Designing a helical minibinder for bacterial translation initiation factor IF-1

The binder covered a patch of IF-1 where nonpolar side chains on several strands lay among loops offering aromatic rings and polar groups.

Target sequence: MAYKPKSKPYKSNKKKSNKAPESNISKTPQTEPTASDQPEGFSVNKKGFIELEGQVLELLPNATFKVELENGHEILAHLSGRMRMHKIRLLPFDKVKIEMSPYDTTKGRITYRY

Starting binder: SARMLMRRARELLRELVEARGYDPEVKSHIAIVEIMEKRVTPKNREEIEFVLEPIIEHLERMLEEAQ

The predicted pose of the binder on its target:
């Protein structure tokens, strides 16, 4: 009884749009353009997916990669459709951003190479 | 609150470990909840709550299947 149906009380989170903070982003002279107020290594995108940072440990068959998360946990991840379309190739030790469903945390989708 | 949801998730994971052991799926959820606990801030609290709810729902189903 403590909790009402949570059928979308959440959408207010969009007010924290990344667009404004991105003004100091990509190509600033700083060594870490993302070193602002946001914690690195974890966020949630607007689809409700978890976004994590990791490092490629191993290349596996079928365009799959073993990726290590910040706490040493290893997951299997595959390239996003966009990265495949741009023919991105990953190597061991590349740092990547991973998108992960909260419903299945055993695998992820690589959406960006840093 | 994120604190209440984190406690619930830890409780479910403890029960899952007792029922299934540290299988890969259970270990994966433990690792992700651990990262979320380390990363929670006042700025991201609502985002974390948003993803904890489906995680908890999934953990509850996993526990159901194990019983």
């Amino acid at each position: 009884m403590a909790y009402k149906p949570k059928s979308k009380p959440y959408k207010s989170n969009k007010k924290k749009s990344n667009k404004a903070p991105e003004s100091n982003i990509s190509k600033t002279p700083q060594t870490e353009p993302t070193a602002s107020d946001q914690p690195e290594g974890f966020s949630v995108n607007k689809k409700g997916f978890i976004e994590l940072e990791g490092q490629v440990l191993e290349l596996l068959p079928n365009a799959t990669f073993k990726v290590e998360l910040e706490n040493g946990h290893e997951i299997l991840a595959h390239l996003s459709g966009r990265m495949r379309m741009h023919k991105i190739r990953l190597l061991p030790f590349d740092k990547v951003k991973i998108e992960m469903s909260p419903y299945d945390t055993t695998k992820g989708r690589i959406t960006y190479r840093y | 609150s994120a604190r209440m949801l984190m406690r619930r998730a830890r409780e479910l994971l403890r029960e899952l470990v007792e029922a299934r052991g540290y299988d890969p799926e259970v270990k994966s959820h433990i690792a992700i909840v651990e990262i979320m606990e380390k990363r929670v801030t006042p700025k991201n609290r609502e985002e974390i709550e948003f993803v904890l709810e489906p995680i908890i729902e999934h953990l509850e189903r996993m526990l159901e299947e194990a019983q």

Binder helix 2 ran from target Thr105 and Thr106, past Met100 and Asn71, to Phe42 and Glu70. Helix 3 lay against target Val44, Ile50, Pro102 and Tyr103. All structures and binding effects described here were predicted by computer, not measured experimentally. Each mutant was built from, and compared with, the working design, meaning the best one up to that point.

1. Ser28Thr altered a serine that hydrogen-bonded to target Thr105 and Thr106. The mutant ranked worse and was dropped. It could not be placed reliably on the target, so crowding by the added methyl group was only a possible explanation.

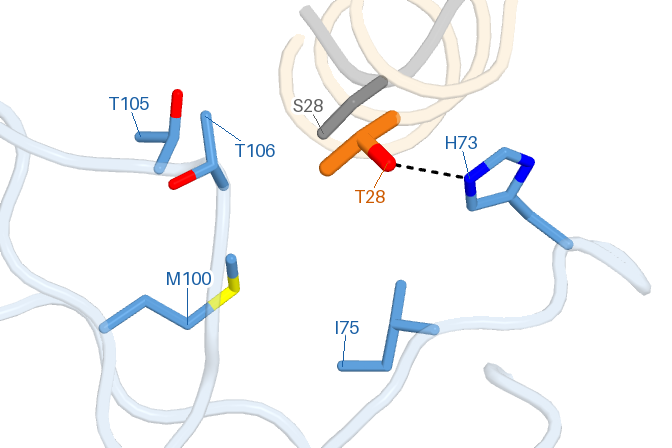
Ser28Thr near target Thr105 and Thr106, with the old side chain in gray, the new one in orange and target residues in blue. These views use one predicted model apiece and draw its polar contacts as dashes; the description keeps to bonds found in a majority of the models.

2. Phe50Val shrank a helix 3 side chain that rested on target Gly48. Predicted affinity was essentially unchanged, and phenylalanine stayed. Valine made no lasting contact, suggesting that the ring's contact contributed little.

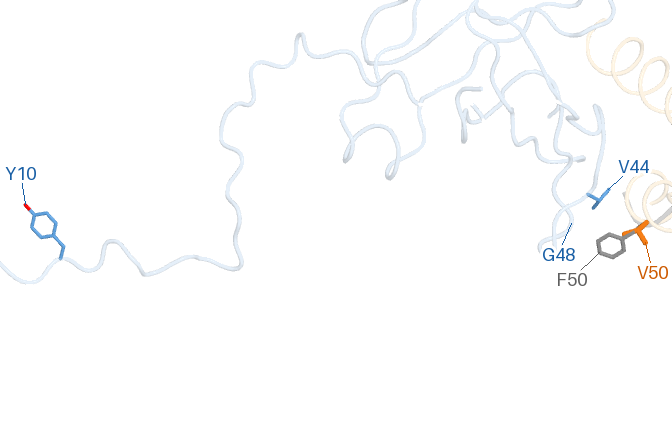
Phe50Val beside target Val44 and Gly48.

3. His29Phe replaced a histidine that lay against target Thr105 and hydrogen-bonded to it. The mutant was predicted to bind more tightly and became the working design. Phenylalanine kept the packing without the bond, while binder Ser28 exchanged its bond to the Thr105 backbone for packing on that residue. Nonpolar cover may have been worth more here than hydrogen bonds that compete with water.

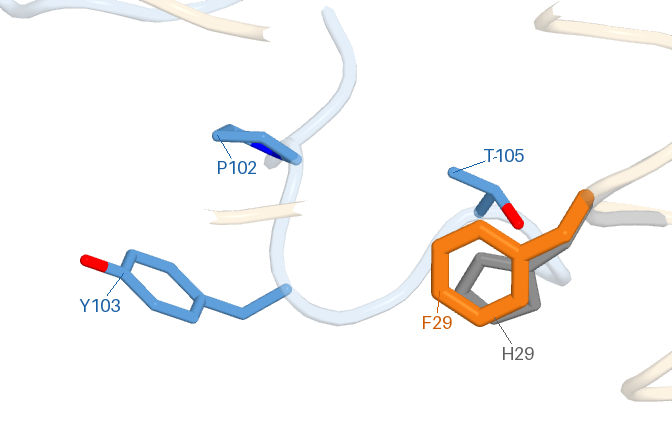
His29Phe with target Pro102, Tyr103 and Thr105.

4. Phe29Tyr + His58Pro changed the ring on target Thr105 and a histidine that grazed target Tyr103. Predicted affinity decreased sharply, and both mutations were discarded. Tyr29 bonded to the backbone of target Pro102 and Pro58 packed against Tyr103, but binder Glu47 and Phe50 lost their contacts. Proline, which lacks a backbone NH, probably disturbed helix 3, although its effect was not isolated.

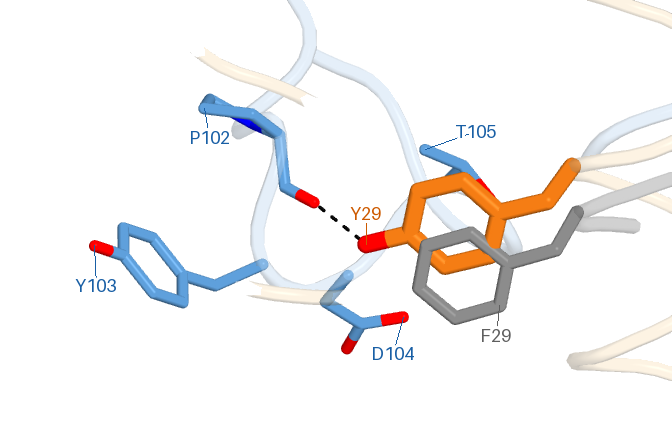
Phe29Tyr beside the target stretch from Pro102 to Thr105.

5. Lys38Arg + Glu47Ala replaced a lysine with no regular partner and a glutamate lying on target Val44. The predicted effect was positive, and both were kept. Arg38 formed a salt bridge with target Glu70, and Ala47 still reached Val44. Either the new charge pair or the removal of a charge beside valine could have helped.

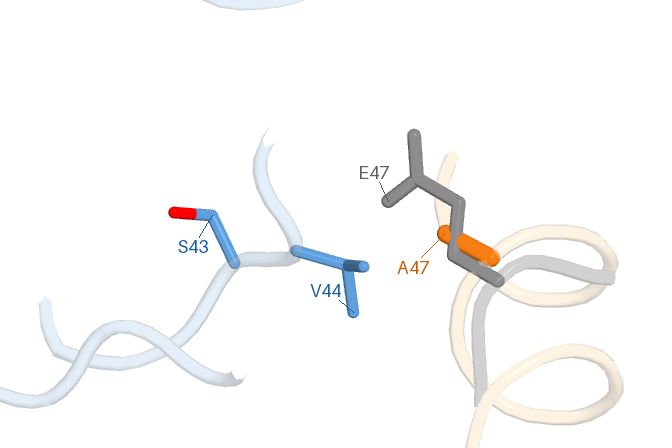
Glu47Ala next to target Ser43 and Val44.

6. Pro24Glu + Phe29His + Lys43Glu changed a proline that brushed target Thr106, the ring on target Thr105 and a lysine without a stable contact. This mutant was predicted to bind more weakly and was set aside. Binder His29 and Ser28 regained their earlier bonds to Thr105, and the glutamates added no contacts. Given mutant 3, losing phenylalanine was a likely cause.

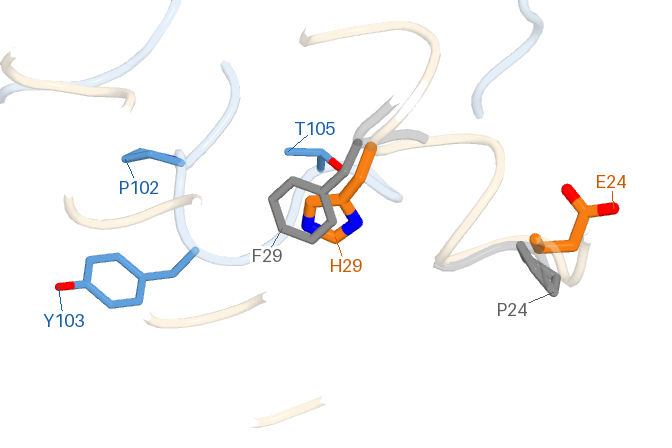
Phe29His and Pro24Glu, with target Pro102, Tyr103 and Thr105.

7. Ile35Arg + Ile48Leu replaced two isoleucines, the first nestled among target Leu52, Leu69, Glu70 and Asn71, the second against target Phe42. The pair ranked far worse and was rejected. No dependable binding position emerged. A long, charged side chain plausibly fitted poorly beside the target's leucines, though the change in shape at 48 may also have mattered.

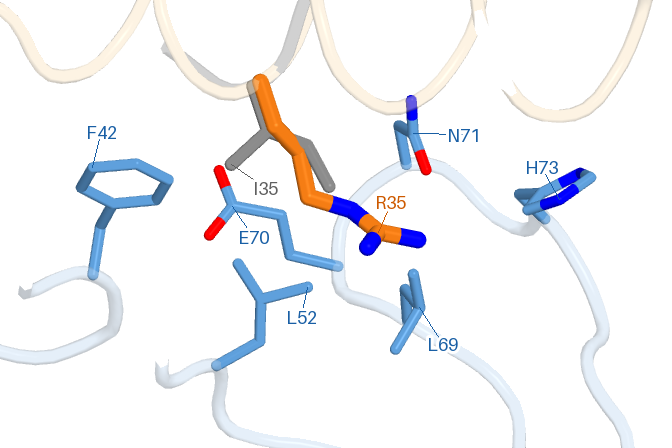
Ile35Arg, overlaid on the earlier design's pose, among target Leu52, Leu69, Glu70 and Asn71.

8. Arg39Tyr removed an arginine that formed a salt bridge with target Glu70, bonded to the backbone of target Glu40 and lay on Gly41 and Phe42. Predicted affinity decreased, so the working design stood. Tyrosine kept the packing and hydrogen-bonded to Glu70, but lost the salt bridge and the backbone bond. In this sequence, the exchange apparently did not pay.

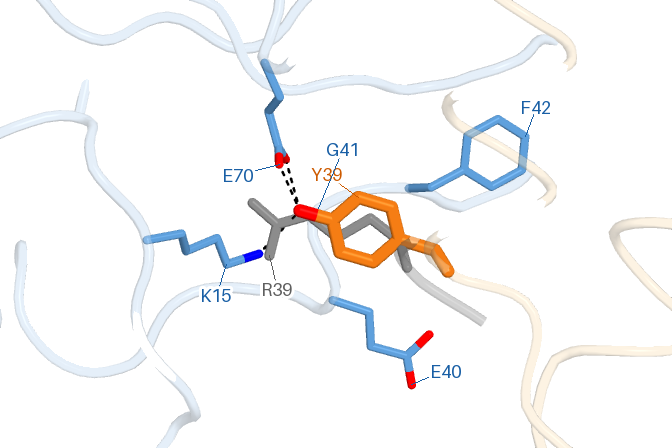
Arg39Tyr with target Glu40, Gly41, Phe42 and Glu70.

9. Glu25Ala + Ala31Gly + Glu34Asp changed helix 2, where Glu25 skimmed target Thr105 and Thr106, Ala31 rested on target His73, and both Glu34 and the Ala31 backbone bonded to target Asn71. The predicted effect was strongly negative, and none was retained. The Asn71 bonds survived, but the His73 packing and binder Arg38's salt bridge disappeared. Those losses, along with glycine's tendency to loosen helices, could have been responsible.

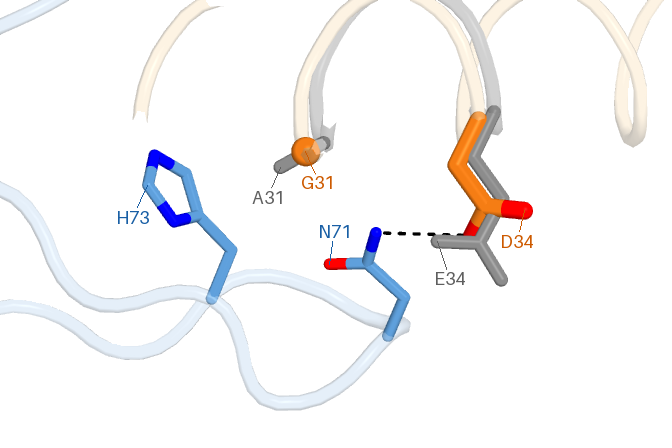
Ala31Gly and Glu34Asp facing target Asn71 and His73.

10. Ser28His + Ala31Leu + Ile35His replaced the residues seated on target Thr105 and Thr106, on His73, and on Leu52 and Leu69, respectively. The mutant ranked much worse and was abandoned. Its placement was too uncertain to assign contacts, but bulkier side chains may have kept helix 2 from settling.

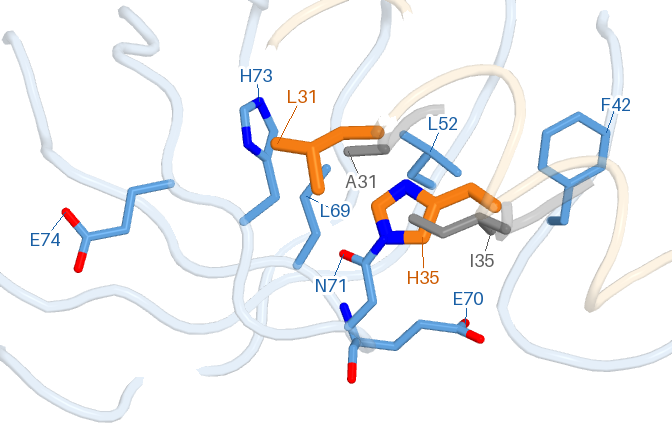
Ile35His and Ala31Leu, superimposed on the earlier design's pose, near target Leu52, Leu69 and His73.

11. His58Thr shortened a side chain that leaned on target Tyr103. Predicted affinity increased, and the mutation was carried forward. Threonine only brushed target Pro102 and Tyr103, so the contacts did not explain the gain.

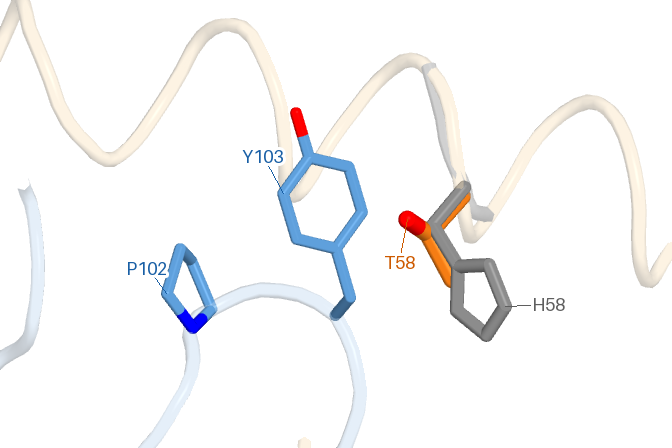
His58Thr near target Pro102 and Tyr103, with the old binder overlaid on the new pose.

12. Arg10Lys + Pro24Glu changed a helix 1 arginine with no persistent contact and the proline at the edge of target Thr106. The predicted effect was neutral, and neither was adopted. Neither new residue gained a contact, consistent with both lying outside the main interface.

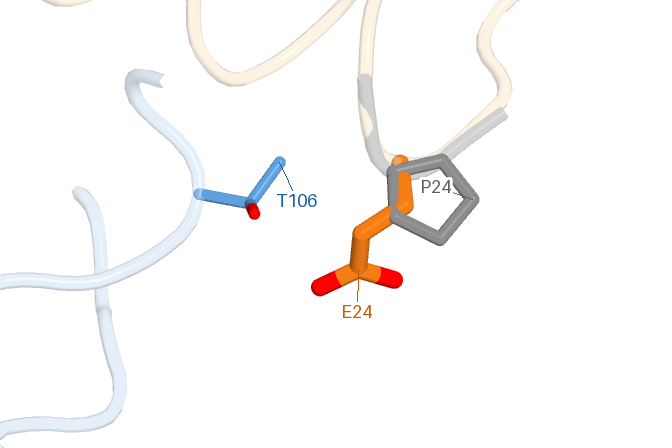
Pro24Glu with target Thr106.

13. Pro24Glu alone replaced that same proline near target Thr106. It ranked about the same, and proline stayed. Glutamate's contact was just as marginal, which made it an unlikely cause of the decline in mutant 6.

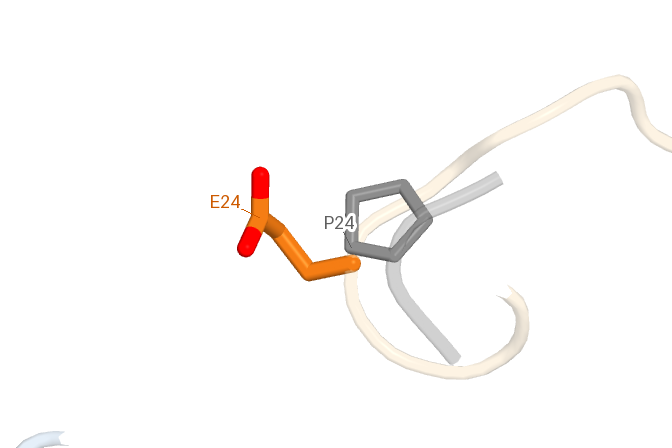
Pro24Glu, with no target residue close enough to be drawn.

14. Ser28Ala + Glu34Asn altered two hydrogen-bonding residues, the partners of target Thr105 and Asn71, respectively. The mutant was predicted to bind far more weakly and was dropped. Ala28 still packed against both target threonines but had no hydroxyl to bond with, and Asn34 scarcely reached Asn71. Either lost bond could have been costly.

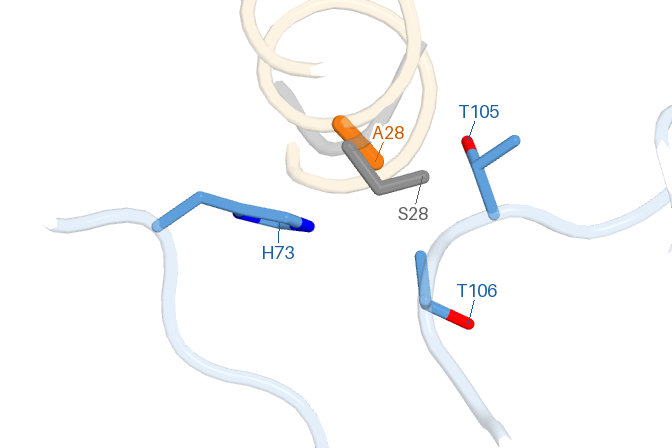
Ser28Ala among target His73, Thr105 and Thr106.

15. Lys27Arg + Arg39Tyr + Val40Asn changed a lysine that grazed target His73, an arginine paired with target Glu70 and a loop valine with no regular contact. The combination ranked better and became the working design. Tyr39 lay on target Gly41, Phe42 and Glu70 and bonded to Glu70, while binder Ile35 regained contact with target Leu52. Arg27 and Asn40 added no contacts. Since tyrosine alone had ranked worse in mutant 8, the result probably depended on its companions or on the threonine now at 58.

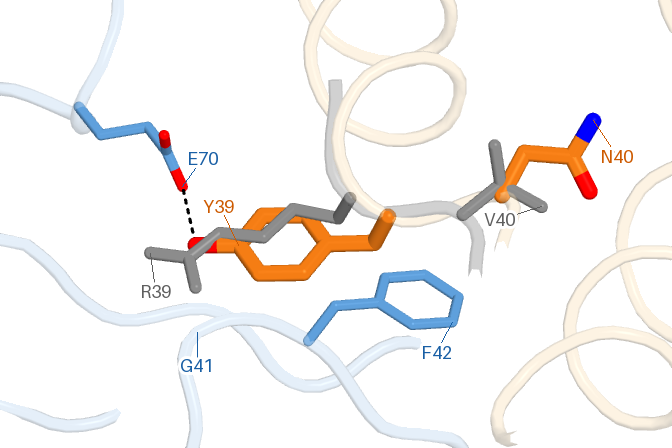
Arg39Tyr and Val40Asn, with target Gly41, Phe42 and Glu70.

16. Glu34Ser shortened the glutamate bonded to target Asn71. Predicted affinity held level, and glutamate remained. Serine hardly touched Asn71, and binder Arg38 lost its packing there too. The bond thus seemed dispensable, pointing to Ser28Ala as the likelier problem in mutant 14.

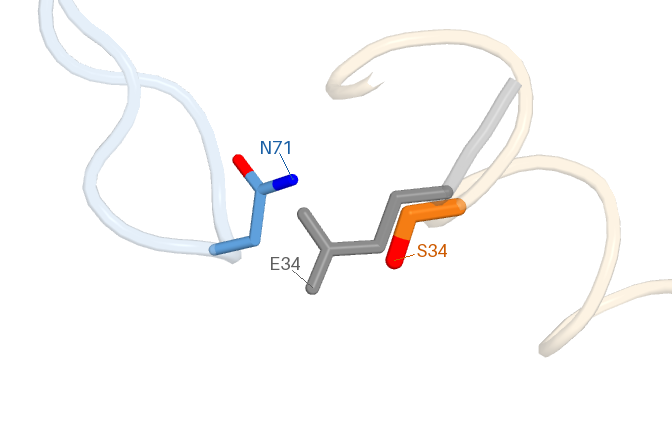
Glu34Ser beside target Asn71.

17. Ser28Thr + Phe29His changed two residues that both packed against and bonded to target Thr105. Predicted affinity decreased greatly, and the mutant was rejected. Thr28 bonded to target His73 instead, His29 bonded to Thr105 without packing on it, and binder Ile35 lost target Leu52. Helix 2 may have shifted, and the result agreed with mutants 1 and 3.

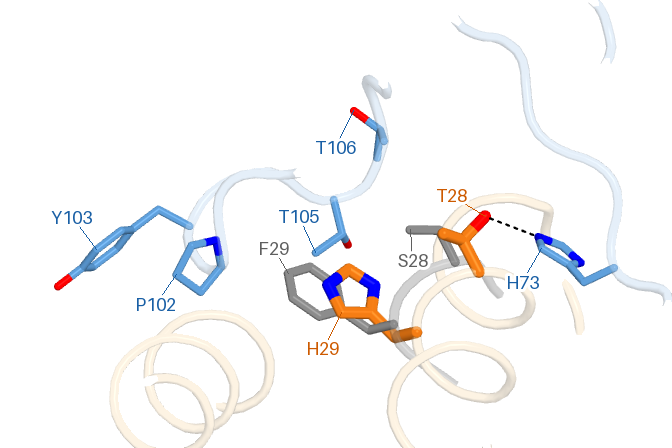
Ser28Thr and Phe29His near target His73, Thr105 and Thr106.

The best design overall was mutant 15, carrying Lys27Arg + His29Phe + Lys38Arg + Arg39Tyr + Val40Asn + Glu47Ala + His58Thr. It was predicted to bind far more tightly than the starting binder, and its interface was modelled with confidence.

Final binder: SARMLMRRARELLRELVEARGYDPEVRSFIAIVEIMERYNTPKNREAIEFVLEPIIETLERMLEEAQ

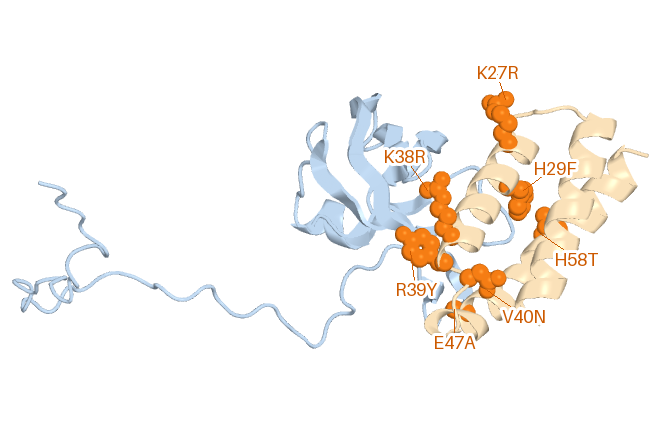
The final complex, with the target in pale blue, the binder in pale orange and side chains that differ from the start as orange spheres.

The predictions favored a closely seated helix 2, with a small hydroxyl-bearing serine at binder position 28 and a nonpolar phenylalanine at 29, both against target Thr105. Less directly, they supported alanine at 31 against target His73 and isoleucine at 35 against target Leu52 and Leu69. Arginine at 38 and tyrosine at 39 engaged target Glu70, although each was favored only as part of a combination. On helix 3, threonine was preferred to histidine at 58. Binder Ile32, Met36, Ile48, Val51, Pro54 and Ile55 supplied nonpolar packing that was never tested singly, whereas positions 24, 34 and 50 each tolerated a substitution. The predictions argued against replacing Ser28 or restoring His29, and against combinations that put charged or polar side chains at 35, glycine or extra bulk at 31, or proline at 58.